# Editing a nanobody against L-threonylcarbamoyladenylate synthase

The target is L-threonylcarbamoyladenylate synthase, a tRNA-modification enzyme, here from a Deltaproteobacteria bacterium.

Target sequence: MSACRGRSRLRATTEAAVAALAAGELVVFPTETVYGLGADALSEDAVARLVAVRGREPEKPILVLVAGLAMAETVAAEIPPPARRLAERFWPGPLTLVLAARDRLPAALTAGSGTIGVRVPGHPVAAAVVTGLGRPVTAPSANPPRGTPPRRVEEARATFGDGVAVYLDGGELPGGASTVAVLEEGRVRVLRTGPVSEQALRRALEGD

The site comprises the helix carrying D45, A48, R49, V51, A52 and V53, the following loop with R56 and P58, and patches around A111 and R146. The binder is a nanobody, numbered sequentially along its chain.

Starting design: EVQLVESGGGLVQAGGSLRLSCVASGITLSKNVLAWYRQPPGNERDWVATIYRDLISYADSVKGRFTVSRDNAKNTLYLQMNSLEPEDTATYYCWDFNSAIWGQGTLVTVSS

This is the structural model for those sequences.
């Protein structure tokens, strides 16, 4: 009778991942580029667990995924009109916007910078996880510091084992990283190159 | 004012052991996310280990040889280093993720 309760969550669903996140546990999930390591971004304990399980480069902020601009406002102190325009054009998609952070976020998200990276993910599994939780979800790549970001879920499982409650398998991912951009005086500056080009960002700010 | 002070470094022969300490003042370490990093000569700082409550993780290069622990009464983080190798030669730092504060570092030299 009781032996059946030991069954592993090897065949995970989005619902299982959302339940794990809501319980303060970690999940691995696919994104447009690589597998991400997810925690409830508004939970001090969950973010601390993520840092402890993954390891983290010192002073490096952790980006978060949101379901839309309304949820982005729970982590960003302000989303000025140029940032809203970029978000409306490129989200969902592989663009991370660096925005002024709200007070009282878990300290590791901002790492003392006063800013936070925010993205609405284009991958349907990542989107379903964020929407299902109803709160922002962290998404650093699911590897230890200086490790290779995983393109297959098995790589993340080999690294983190039981430190992660749910692994969502989205198959082999293409690799790479999102474009990271910040707005300075209404002008865009690209901090990391990615699929959304600097030219596309500039045109979006100059057009209607 | 938050301070982290590392100590316990020194010269040791390969195969030997050292115990590093990181004493905190101005914060209480028992609830914080703490880490050890090391910087080999002429290189960037590398992650060594992280501790949060009973969750501990180690870099692959130190697993099985290094152990992190904490003494809450002394507000001190420890790094027990066994089976030391010349590649472990570095300045070792502790880091508090909650306050974003580094210690000053303590030098470990492992001779062959």

All structures and binding changes here are computed, not measured in the lab. Each mutant is built on the best design so far and compared with it.

## 1. T50F

Binder T50, in CDR2, rests against target V51 and A52. The predicted effect is strongly negative, and the mutant has no reliable pose. Phenylalanine adds bulk and removes a hydroxyl, and either change could matter this close to the helix.

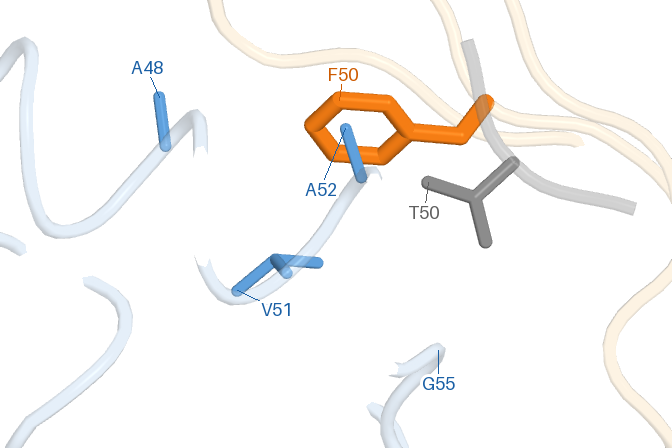
T50F beside target A48, V51, A52 and G55, with the old side chain gray, the new one orange and target residues blue. In every panel, a dashed line is a polar contact in that particular model; the description keeps to bonds found in a majority of the models.

## 2. A100R

Binder A100, in CDR3, has no consistent contact with the target. The edit is predicted to be strongly beneficial and is carried forward. Arginine touches target A111 and G112 and hydrogen-bonds to the A111 backbone, while binder W95 and W102 lose contacts with target E59. The long side chain probably helps by reaching a loop that alanine cannot.

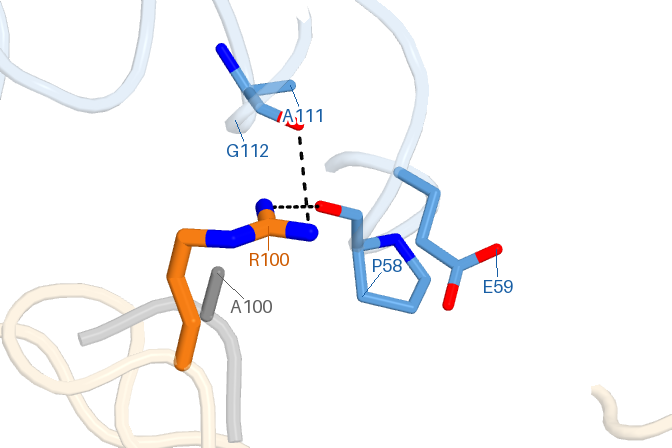
A100R with target P58, E59, A111 and G112.

## 3. R53K+L55I

In CDR2, R53 forms a salt bridge with target D45 but also sits near the like-charged target R49, which binder L55 touches. The pair is predicted to be beneficial, and both edits stay. Lysine keeps the bridge without the close approach to R49, and isoleucine contacts target R49, A52 and V53. Less repulsion or better packing could be responsible, and this mutant cannot separate them.

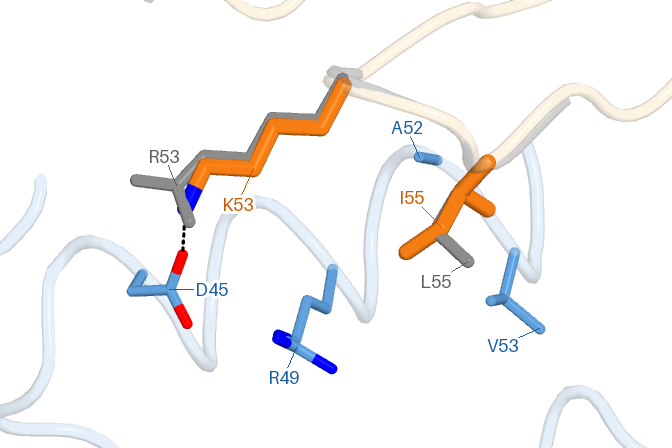
R53K+L55I with target D45, R49, A52 and V53.

## 4. T50V+I55L

Binder T50 contacts target V51 and A52, and I55 lies across target R49, A52 and V53. Together the edits have a large negative predicted effect. Valine keeps threonine's contacts, while leucine retains only R49. The missing hydroxyl and the reduced packing are both possible causes.

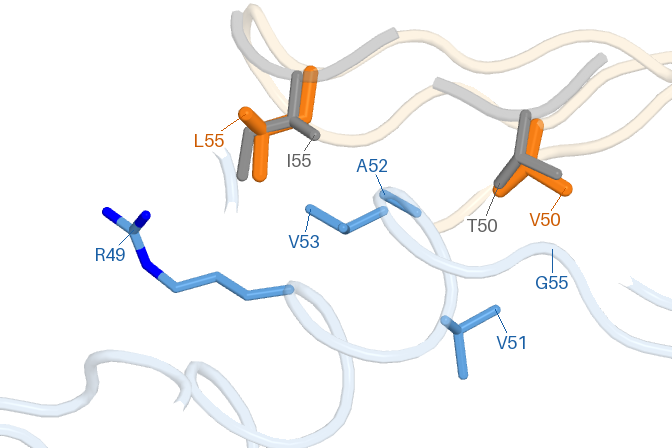
T50V+I55L with target R49, V51, A52, V53 and G55.

## 5. F97R

The CDR3 residue F97 sits against target V51, R56 and P58. Arginine here is predicted to be deleterious. It hydrogen-bonds to the backbone of target P58, K60 and A108, but no longer touches R56, and binder Y37 loses its bond to the R56 backbone. A positive charge probably sits poorly near R56, despite the new bonds.

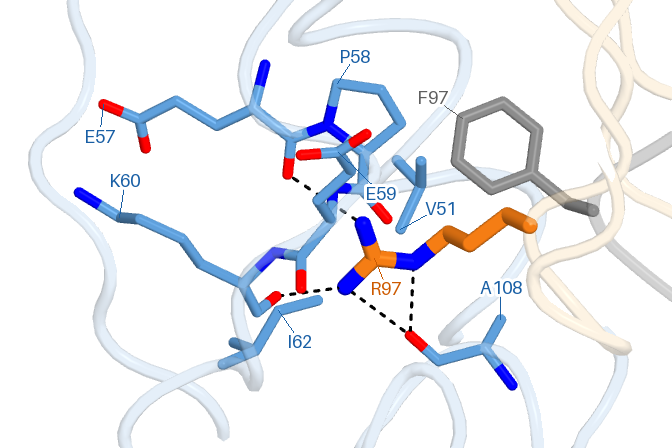
F97R with target V51, P58, K60 and A108, among others.

## 6. S57T

Binder S57, in CDR2, hydrogen-bonds to the backbone of target A52. The predicted effect is negative. Threonine preserves that bond and also touches target V53, so the contacts do not explain the loss.

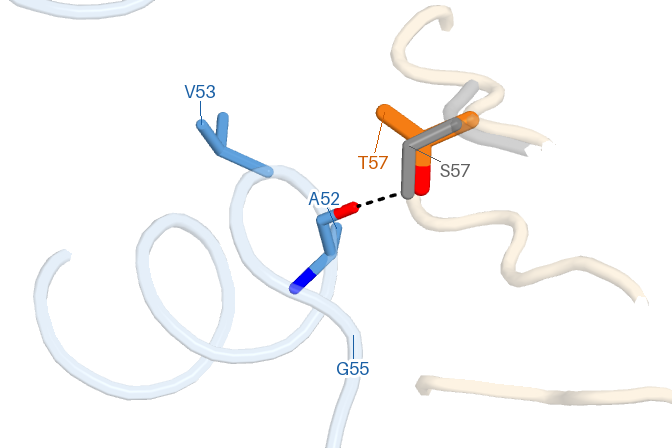
S57T with target A52, V53 and G55.

## 7. F97D

Binder F97 is still in place against target V51, R56 and P58. This edit is predicted to be beneficial and joins the best design so far. Aspartate trades the ring's packing for a salt bridge with R56, and binder T50 loses touch with target V51. Pairing with the arginine's charge seems to be worth more than covering it with a ring.

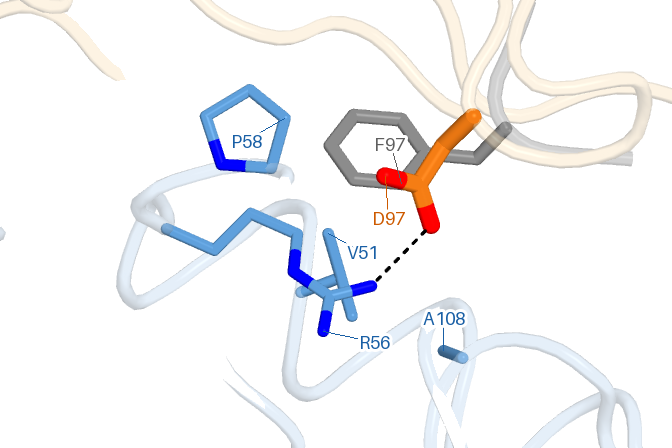
F97D with target V51, R56, P58 and A108.

## 8. I55L+R100Y

Binder I55 touches target R49, A52 and V53, while R100 contacts target A111 and G112 and now bonds to the backbone of both P58 and A111. The combination is predicted to be deleterious. Leucine loses V53. Tyrosine stays against A111 and G112 but swaps arginine's backbone bonds for one to target A107. Its lone hydroxyl may be unable to link the two loops, though this mutant alone cannot assign the loss.

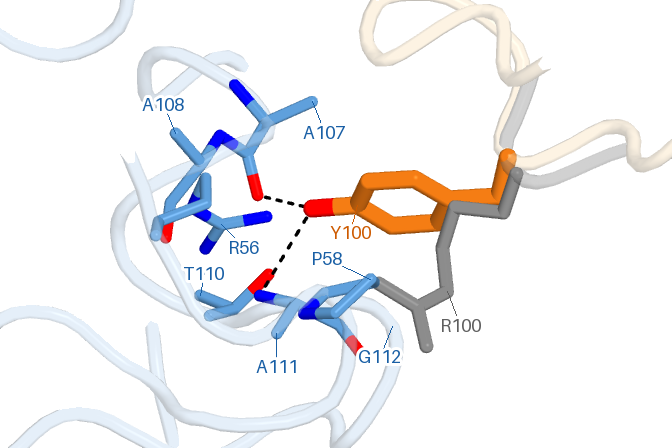
R100Y with target P58, A107, A111 and G112, among others.

## 9. V33T

In CDR1, V33 leans on target A48 and V51. The edit is predicted to be neutral and is not kept. Threonine touches only V51, and binder T50 regains its own contact there. The similar shape of the two side chains probably makes the swap tolerable.

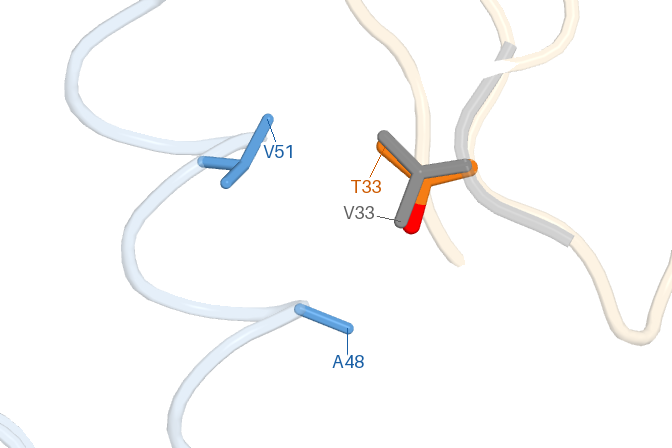
V33T with target A48 and V51.

## 10. D97L

Binder D97 holds the salt bridge to target R56. Leucine has a strongly negative predicted effect. It touches only target A108, and binder R100 loses its bond to the target P58 backbone. Together with the phenylalanine and arginine results, this suggests that the position is best used to complement R56's charge.

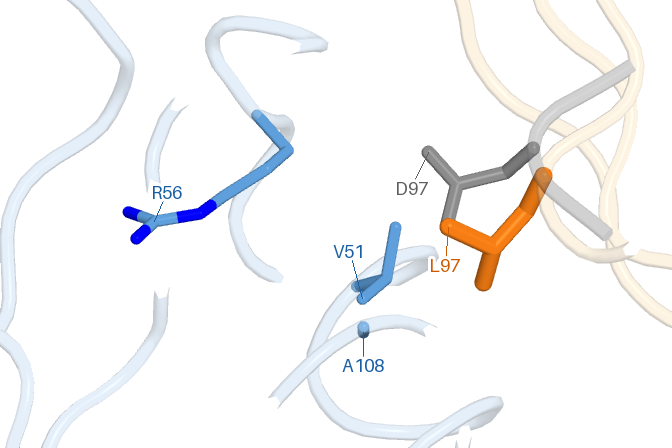
D97L with target V51, R56 and A108.

## 11. K53I

Binder K53 pairs with target D45. The predicted effect is negligible, so lysine stays. Isoleucine makes no lasting target contact, while a salt bridge appears between binder R45 and target E59. Either the D45 bridge contributes little or the new one compensates.

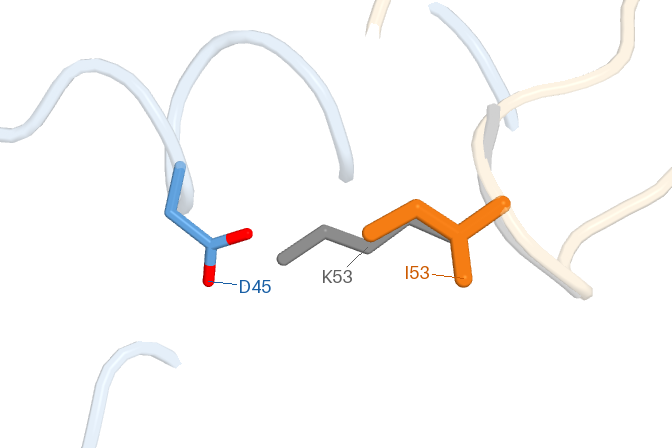
K53I with target D45.

## 12. I55Y

Binder I55 covers target R49, A52 and V53. Tyrosine is predicted to be neutral and is not adopted. It hydrogen-bonds to R49 and keeps V53 but loses A52, and binder S57 gains a bond to the target V53 backbone. There seems to be room for a ring, with no net reward for the extra bonds.

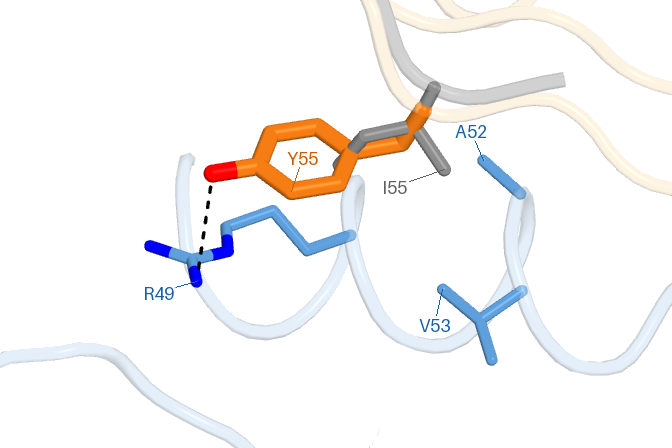
I55Y with target R49, A52 and V53.

## 13. I55L

Here the edit is made alone, again replacing the isoleucine that touches target R49, A52 and V53. It is predicted to be neutral, and isoleucine remains. Leucine contacts only R49, so the wider packing appears dispensable. That points to R100Y as the problem in mutant 8. Less directly, since the backgrounds differ, it implicates T50V in mutant 4 and credits R53K in mutant 3.

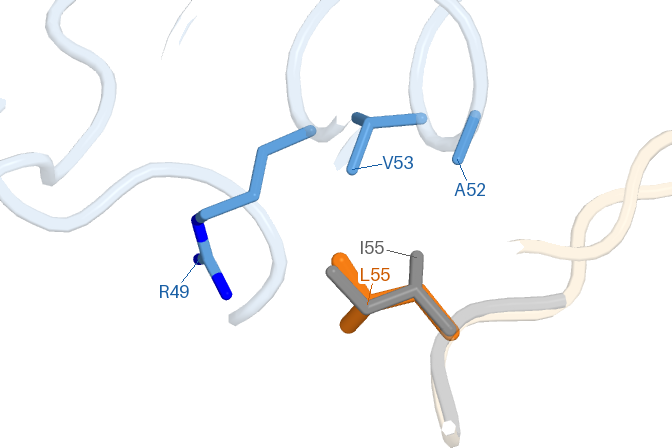
I55L with target R49, A52 and V53.

## 14. Y52M

Binder Y52, in CDR2, lies along target D45, A48 and R49 and hydrogen-bonds to D45. Methionine is predicted to be strongly deleterious, leaving no dependable model of the complex. A flexible side chain with neither ring nor hydroxyl probably cannot anchor CDR2 on the helix.

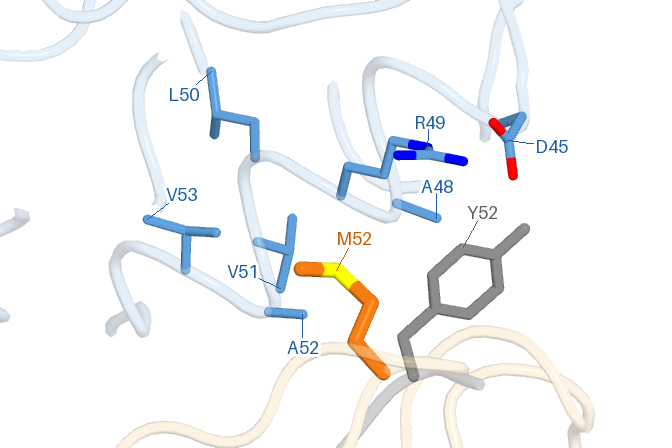
Y52M laid onto the earlier design's pose, with target residues including D45, A48 and R49.

## 15. S57G+D97N

Binder S57 bonds to the target A52 backbone and touches target V53, and D97 pairs with target R56. The predicted effect is negative and large. Glycine has a backbone-to-backbone bond with A52 but loses V53, asparagine reduces the salt bridge to a hydrogen bond, and binder R45 loses its backbone bond to target R146. The lost charge fits the other results at position 97, but glycine's flexibility could also contribute.

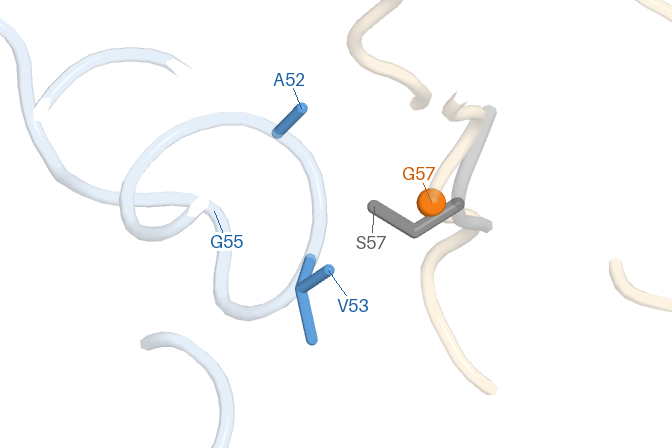
S57G with target A52, V53 and G55.

## What the target wants

The best design overall is R53K+L55I+F97D+A100R. It has a confidently modelled interface and is predicted to bind far better than the starting design.

Final design: EVQLVESGGGLVQAGGSLRLSCVASGITLSKNVLAWYRQPPGNERDWVATIYKDIISYADSVKGRFTVSRDNAKNTLYLQMNSLEPEDTATYYCWDDNSRIWGQGTLVTVSS

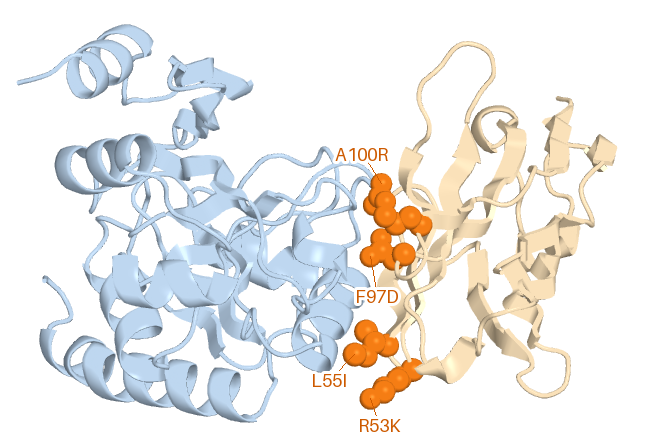
The final complex, with the target pale blue, the binder pale orange and the changed side chains as orange spheres.

In CDR3, the predictions favor a negative charge at binder position 97, facing target R56, and a long hydrogen-bond donor at 100, where arginine links the backbones of target P58 and A111. Against the helix, they favor the hydroxyl-bearing residues already in CDR2: T50, Y52 and S57.

Binder framework residues also carry the modelled interface, although none was edited. Y37 and W102 meet target P58, W47 meets target G55 and P145, and E44 and D46 pair with target R146.

Binder positions 33, 53 and 55 look more forgiving, accepting valine or threonine, lysine or isoleucine, and isoleucine, leucine or tyrosine, respectively. The predictions argue against hydrophobic or positive side chains at 97, phenylalanine and probably valine at 50, methionine at 52, threonine at 57, and probably tyrosine at 100. Extra contacts alone do not reliably improve predicted binding at this site.